Scientist: The target is an MGMT family protein from Planctomycetota, with this sequence: MSLEPLERRNCTVVPAKPPKHKAARGRKSWRQKLAAAKAKPDLPKRWFCEKAGQMFVVPSPDEVEQIICRVPRGRLITMQQIGGMLCRMHKVDVACPMTTGIMAWLIAHAAEEAAGEGAKRVPPWWRVLKTGAQLNPRYPGNGRTQQEKLEAEGHRIVARGKTLRVADYESALVKSPVP

The starting minibinder is: NSLLEKFKLLVSSLPKDIKNEILYKFMDEYDDEEFEKGEEILEAYFSGEISDKEFKKKVKEIYEKFADKFIDFISKYKEEAIKEYKARKKYLKQ

Here is the predicted structure of the unmutated complex.
């Protein structure tokens, strides 16, 4: 399975019925936070960081989500691969690791929230890994849910000290040009 | 500032993919406190509490705050990062 039929992949969150109560009135849900992030018209935003001597991009949540949605079952993507794709798309030196990572984190939690409310297709956030194919304990389930979903897709998870990672992950990485 | 100039020299000597890889590894090593600060800044930005200009400034300040740690990190991992880049590039050419 490759990324090539991207325009045909549908990661649309299909929410259950709207909440009937106003229990979340004073506190935004994950999906509300993601929607607010997607509504920001000035993203993606590029700037020159004079101290670093580099062009940076802060990506839009939409483009991060679209990259994640393109990762097929049985394949993996690392945060630096997402960053590299964003750099090529925007012709910049760096996709800001902090903001890119936080957007992937927000997408993961919004996806799991939607799945818990009955959504059938969600962005495959569990296929997104830290450096060296480490699982991310900030994602839903504090590492456990991600491990279970990856194992269900045929990956083997190993412990390295306090971290979990996908064994032999390189052959499962999505193919992308090296710049 | 000589630290900043050393950073610029080290970074300018690296292929773009290696710079990106080192930055993502650095952020993986700098943990919950910086993530929480970044989350607060992004939430303020998304809610409209801060402007684009203030958002850019705050993100820049986080990186500047850790500039000396980042220089030290690059110095330690430069050769390993180059080795990994060459191996990955060879692997991905298939």
């Amino acid at each position: 399975m490759s990324l090539e039929p991207l325009e045909r992949r549908n990661c649309t969150v299909v929410p259950a019925k709207p909440p009937k109560h106003k229990a979340a009135r004073g506190r935004k849900s994950w999906r509300q936070k993601l929607a607010a992030a997607k509504a920001k018209p000035d993203l993606p935003k590029r700037w020159f960081c004079e101290k670093a001597g580099q062009m940076f991009v802060v990506p839009s949540p939409d483009e991060v989500e679209q990259i994640i949605c393109r990762v097929p079952r049985g394949r993996l993507i690392t945060m630096q691969q997402i960053g590299g794709m964003l750099c090529r798309m925007h012709k910049v030196d760096v996709a800001c690791p902090m903001t890119t990572g936080i957007m992937a984190w927000l997408i993961a939690h919004a996806a799991e929230e939607a799945a818990g409310e009955g959504a059938k297709r969600v962005p495959p956030w569990w296929r997104v890994l830290k450096t060296g194919a480490q699982l991310n304990p900030r994602y839903p389930g504090n590492g456990r849910t991600q491990q279970e979903k990856l194992e269900a897709e045929g990956h083997r998870i190993v412990a390295r000290g306090k971290t979990l990672r996908v064994a032999d992950y390189e052959s499962a990485l999505v193919k992308s040009p090296v710049p | 500032n000589s630290l900043l100039e050393k950073f610029k020299l080290l970074v300018s000597s690296l292929p773009k993919d290696i710079k990106n890889e080192i930055l993502y590894k650095f952020m993986d090593e700098y943990d919950d406190e910086e993530f929480e600060k970044g989350e607060e800044i992004l939430e303020a930005y998304f809610s409209g509490e801060i402007s684009d200009k203030e958002f850019k400034k705050k993100v820049k300040e986080i990186y500047e705050k850790f500039a000396d740690k980042f220089i030290d990190f690059i110095s330690k991992y430069k050769e390993e990062a180059i080795k990994e880049y060459k191996a990955r590039k060879k692997y991905l050419k298939q």

Colleague: Every structure and every verdict on binding here comes from computation rather than experiment.

Scientist: The first step is D28→H, in the binder's second helix. How does it fare?

Colleague: The calculation disfavors it, so the starting design remains the parent. D28 rests against target K130 and hydrogen-bonds to T131, including its backbone. Histidine only grazes target P97, G101 and K130, and those bonds disappear. A compact carboxylate probably suits this loop because it can accept hydrogen bonds where a bulkier ring fits poorly.

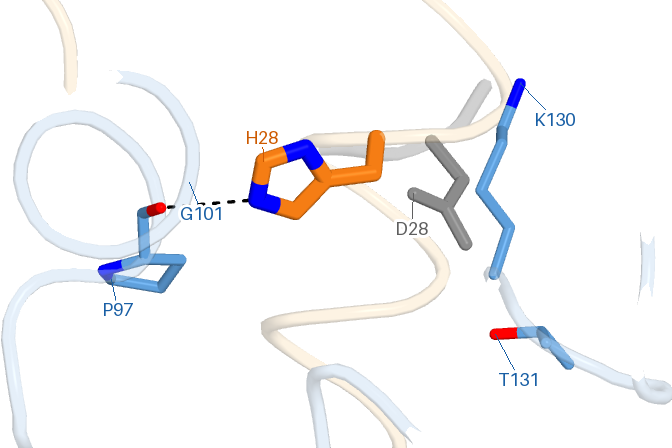
D28→H, with the old side chain in gray, the new one in orange, and target P97, G101, K130 and T131 in blue. These views use one predicted model apiece and draw its polar contacts as dashes; only those that persist from model to model count as bonds in the text.

Scientist: What about Y91→H, near the end of the third helix?

Colleague: The calculation is indifferent, and the parent stays. Tyrosine lies against target E170 and S171, whereas histidine finds no lasting partner. Binder D17 also loses touch with target P179, so these contacts appear to contribute little.

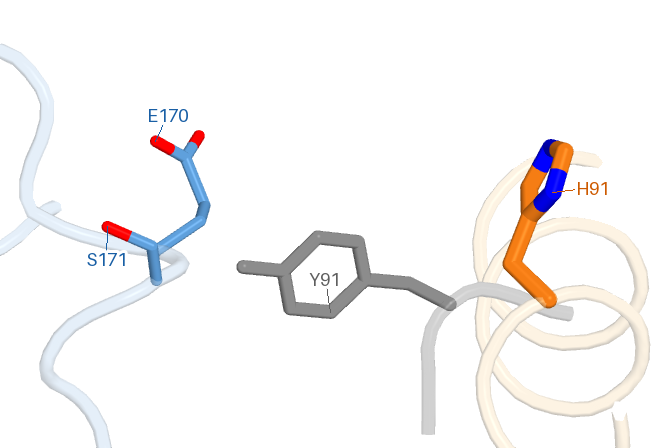
Y91→H beside target E170 and S171.

Scientist: Suppose K16→F in the second helix comes together with I62→V in the third.

Colleague: That pair is favored and becomes the parent. Position 16 trades lysine's contact with target D93 for a ring lying against G84 and C87, while valine keeps isoleucine's contact with target M98. Binder K19 also gains a hydrogen bond to the target's D93 backbone. Glycine leaves an open helix surface that a flat ring can cover, but this step cannot assign the credit to either mutation.

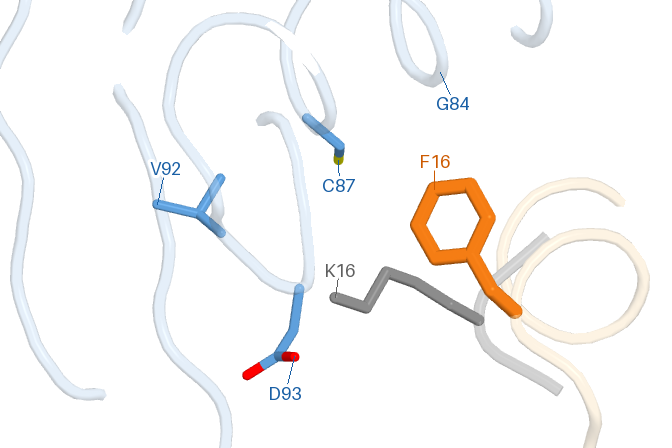
K16→F with target G84, C87, V92 and D93.

Scientist: How does E43→Y in the second helix compare with that parent?

Colleague: It is disfavored and dropped. Glutamate forms a salt bridge with target K33. Tyrosine still touches that lysine but has no charge to pair with it, which likely explains the loss.

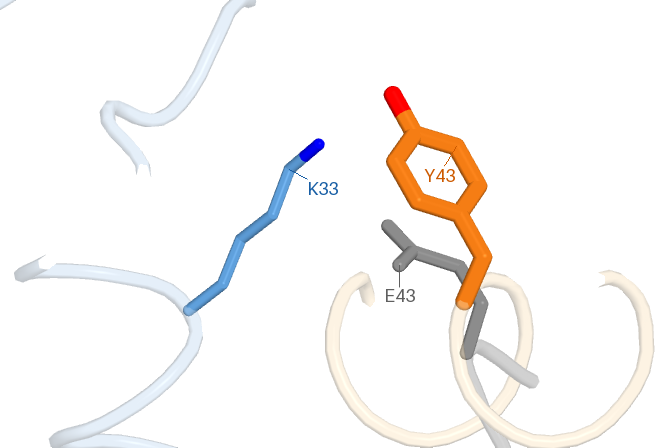
E43→Y next to target K33.

Scientist: And Y45→D, a little further along?

Colleague: The calculation strongly disfavors it, so tyrosine stays. Y45 nestles against target K40 and L43, and its backbone hydrogen-bonds to K40. Aspartate gains a salt bridge with K40 but loses that hydrogen bond and the L43 contact. Elsewhere, binder E21 and Y91 part from target Q80 and E170, respectively. A charge pair seems a poor substitute for a ring covering the leucine and the lysine's hydrocarbon stem.

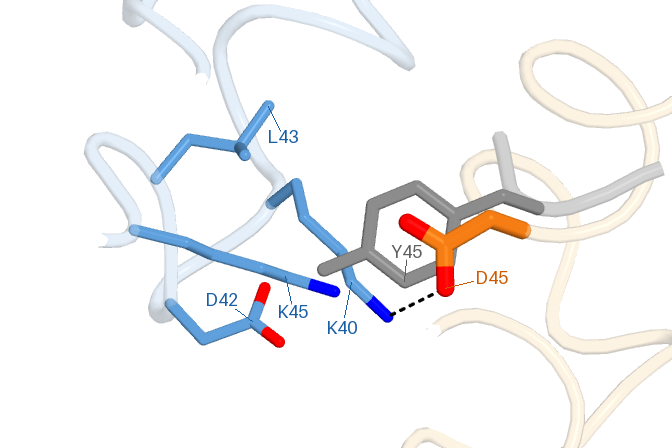
Y45→D among target K40, D42, L43 and K45.

Scientist: What happens with F16→E and K25→L, both in the second helix?

Colleague: Together they are disfavored, and neither is kept. Glutamate gives up the ring's contacts with target G84 and C87, and leucine only brushes target T131, where lysine sits closely. Binder K19 and N20 also lose hydrogen bonds to the target. This stretch appears to loosen, though either mutation could be responsible.

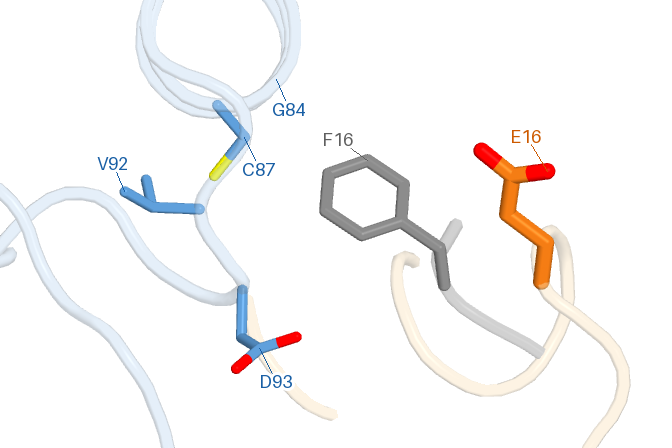
F16→E with target G84, C87, V92 and D93.

Scientist: Staying in that helix, what does Y30→D do?

Colleague: It comes out disfavored, leaving the parent in place. Tyrosine only skims target R138 and aspartate has no steady partner, so the local contacts don't explain the result. Aspartate generally supports helices poorly, which is one possible cause.

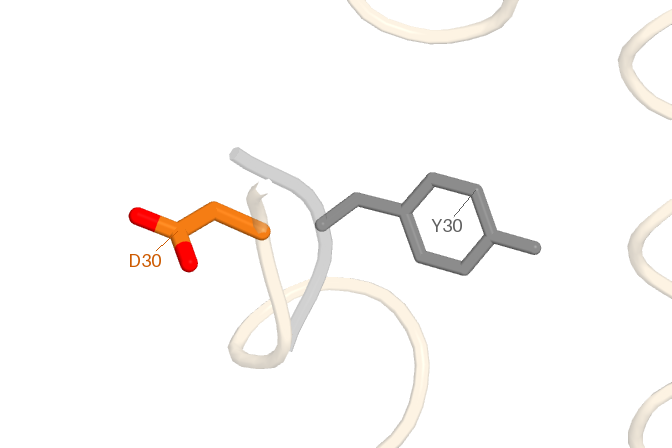
Y30→D, with no target residue near enough to be drawn.

Scientist: How about L92→F, at the end of the third helix?

Colleague: It makes no appreciable difference and isn't adopted. Leucine makes only glancing contact with target E170, and phenylalanine makes none that lasts. A larger hydrophobic group presumably offers little without a surface to cover.

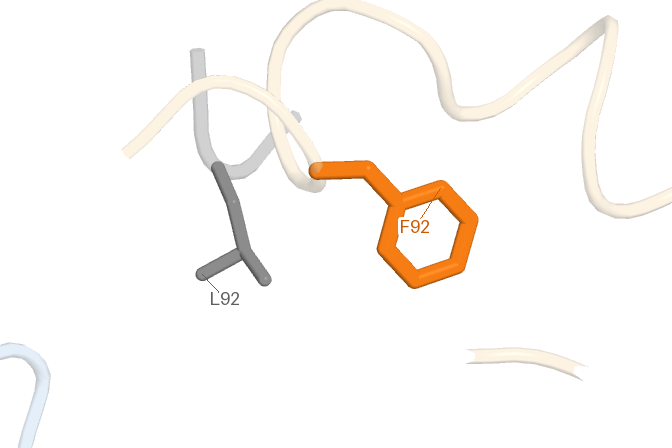
L92→F, with the old binder laid onto the new pose and no target residue near enough to be drawn.

Scientist: What comes of Y24→D in the second helix?

Colleague: The calculation disfavors it, and Y24 remains. Tyrosine fits against target M79, Q80, G83 and P97 and hydrogen-bonds to the A95 backbone. With aspartate the pose shifts: it touches target T131, hydrogen-bonds to Q134 and forms a salt bridge with R165. These new polar contacts apparently cannot replace a well-seated aromatic ring.

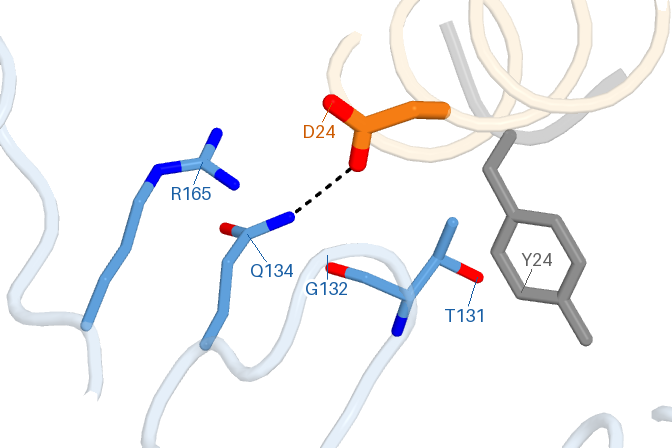
Y24→D, with the old binder laid onto the new pose, beside target T131, G132, Q134 and R165.

Scientist: Take K19→R in the second helix along with Y91→L in the third.

Colleague: The result is a draw, so the parent stands. Lysine's hydrogen bonds to target Q54 and the D93 backbone fade to light contact with arginine. Leucine loses tyrosine's hold on target E170 and S171. Binder Y63 gains a hydrogen bond to Q54, which may compensate, and position 91 again looks tolerant.

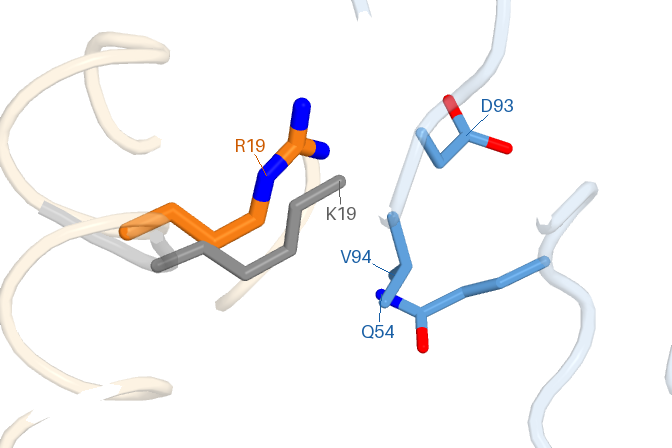
K19→R near target Q54, D93 and V94.

Scientist: What does the calculation make of F16→P?

Colleague: It has no preference, and phenylalanine is retained. Proline loses the contacts with target G84 and C87, while binder Y24 picks up target T100 and binder R88 reaches target L173. Proline is often tolerated near the start of a helix, as it may be here. The ring evidently isn't essential, which cautions against attributing the earlier paired outcomes to its contacts alone.

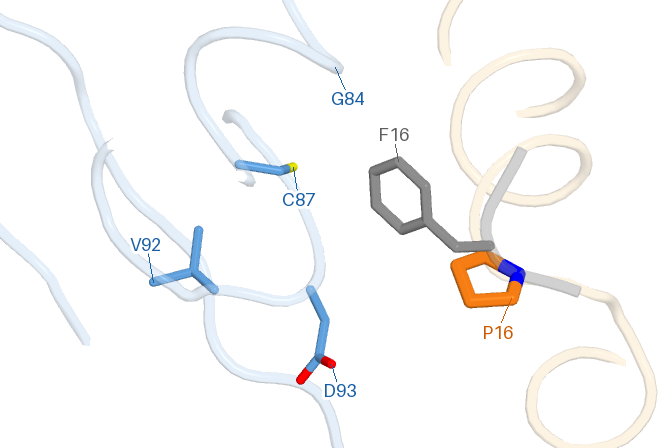
F16→P with target G84, C87, V92 and D93.

Scientist: And F35→R, midway along the second helix?

Colleague: That mutation is disfavored and left behind. Phenylalanine sits against target I102, W105 and R138. Arginine keeps only the R138 contact, bringing like charges together. Both lost hydrophobic burial and repulsion plausibly count against it.

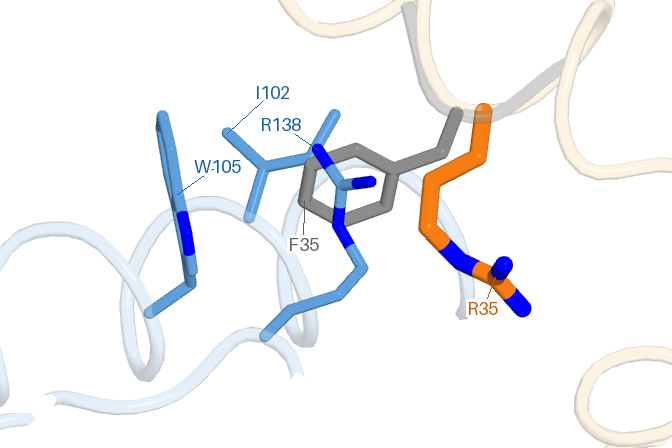
F35→R facing target I102, W105 and R138.

Scientist: What if K8→E in the first helix is combined with Y24→V?

Colleague: The combination is disfavored, so the parent is unchanged. Glutamate loses lysine's contact with target G53. Valine touches target Q80 and T131 but misses M79, G83 and P97, and it has no hydroxyl to bond with the A95 backbone. That fits a need for a large ring at position 24, as Y24→D suggests, although K8→E may share the blame.

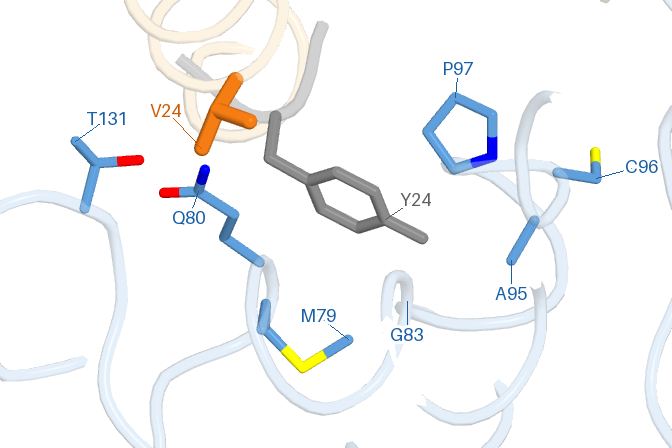
Y24→V amid target M79, Q80, G83, A95, P97 and T131.

Scientist: How does L42→A in the second helix turn out?

Colleague: About level with the parent, which keeps its leucine. L42 contacts target T99 and I102, while alanine reaches only I102. Other residues may make up the difference: binder F46 now meets T99, and binder I41 and F55 meet target M98.

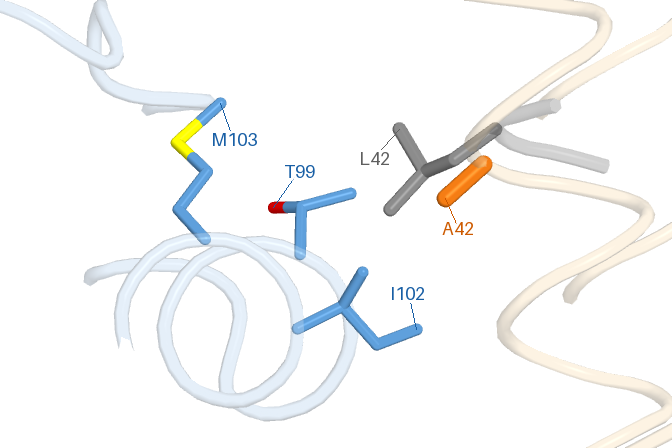
L42→A beside target T99, I102 and M103.

Scientist: What about A67→F in the third helix?

Colleague: The calculation favors it, making it the new parent. Alanine scarcely reaches target K51, whereas phenylalanine settles against A52. Nearby, binder V59 gains contact with target F56, binder F66 meets target P97, and binder Y63 hydrogen-bonds to target Q54. The larger side chain seems to seat this helix more fully, outweighing hydrogen bonds lost by binder K19 and E21.

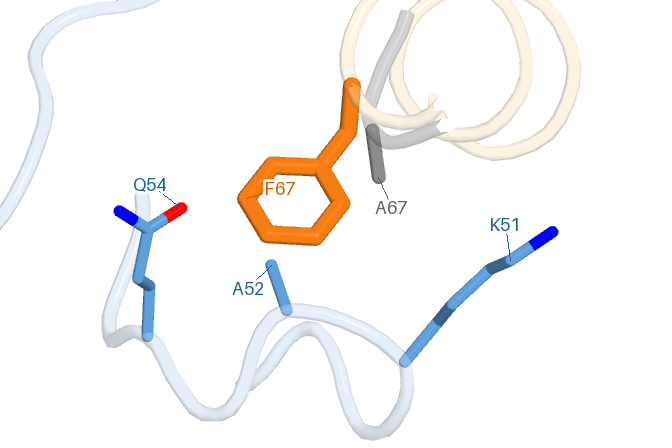
A67→F with target K51, A52 and Q54.

Scientist: In the same helix, what do D52→S and F55→L do together?

Colleague: They are neither favored nor disfavored, and aren't carried forward. Serine replaces a like-charge encounter with target D42 by a hydrogen bond, while still touching K45. But leucine only brushes target L43 and V58, where phenylalanine rests firmly on V58, and binder F46 loses contact with target A36, K40 and L43. A gain and a loss may be cancelling.

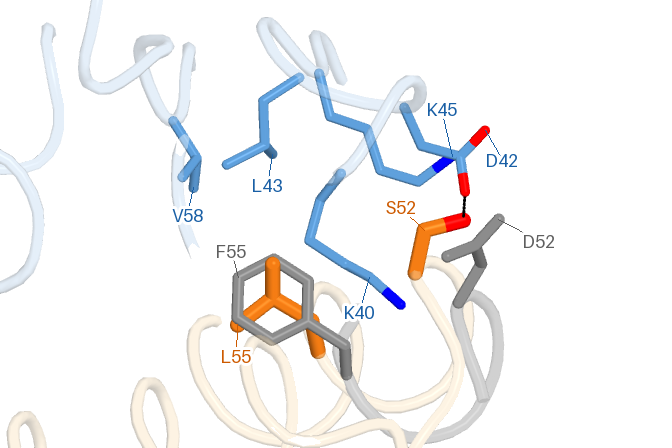
D52→S and F55→L near target K40, D42, L43, K45 and V58.

Scientist: And E34→F, in the second helix?

Colleague: This step is favored, and the mutation is kept. Glutamate hardly engages target M98, while phenylalanine lies against it. Methionine's flexible, nonpolar side chain pairs well with aromatic rings, a likely reason for the gain. Other contacts move too: binder D31 gains a salt bridge with target R138, and binder Y24 loses its hydrogen bond to the target's A95 backbone.

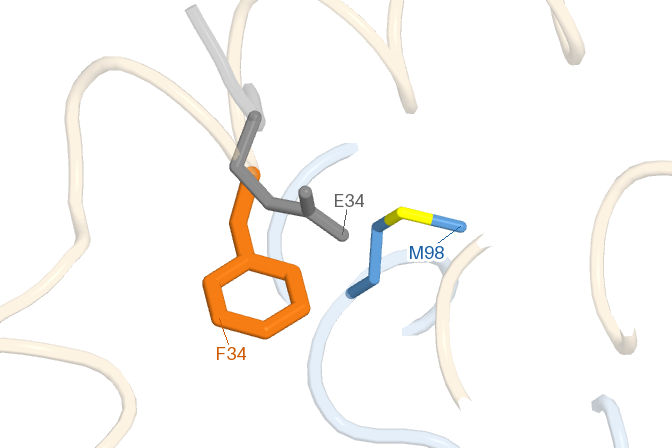
E34→F next to target M98.

Scientist: Which design comes out best overall?

Colleague: The one carrying K16→F, E34→F, I62→V and A67→F. The calculation strongly favors it over the start and predicts its interface with confidence. Its sequence is: NSLLEKFKLLVSSLPFDIKNEILYKFMDEYDDEFFEKGEEILEAYFSGEISDKEFKKKVKEVYEKFFDKFIDFISKYKEEAIKEYKARKKYLKQ

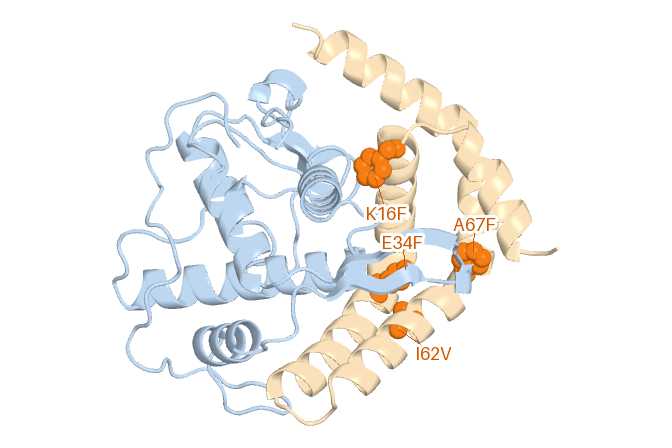
The whole final complex, with the target in pale blue, the binder in pale orange, and side chains that differ from the start as orange spheres.

Scientist: So what does this target want from a binder?

Colleague: The predictions favor aromatic side chains along the binder's second helix. Y45 against target K40 and L43 has the strongest support, alongside Y24 against target M79, Q80 and P97, and F35 against target I102, W105 and R138. They also favor phenylalanine at binder positions 34 and 67, covering target M98 and the K51 and A52 patch. Binder F16 and V62 are favored as a pair, though proline is tolerated at 16.

Acidic residues are preferred where they have a well-placed partner: binder D28 at the target's K130 and T131 loop, and binder E43 opposite target K33. Binder positions 91 and 92 appear to matter little, and 42 tolerates alanine.

The predictions argue against replacing the main aromatic anchors with small or charged residues, even when a new salt bridge forms, and against putting arginine at position 35 beside target R138. They also disfavor aspartate in place of binder Y30, so a residue with little target contact is not automatically free to change.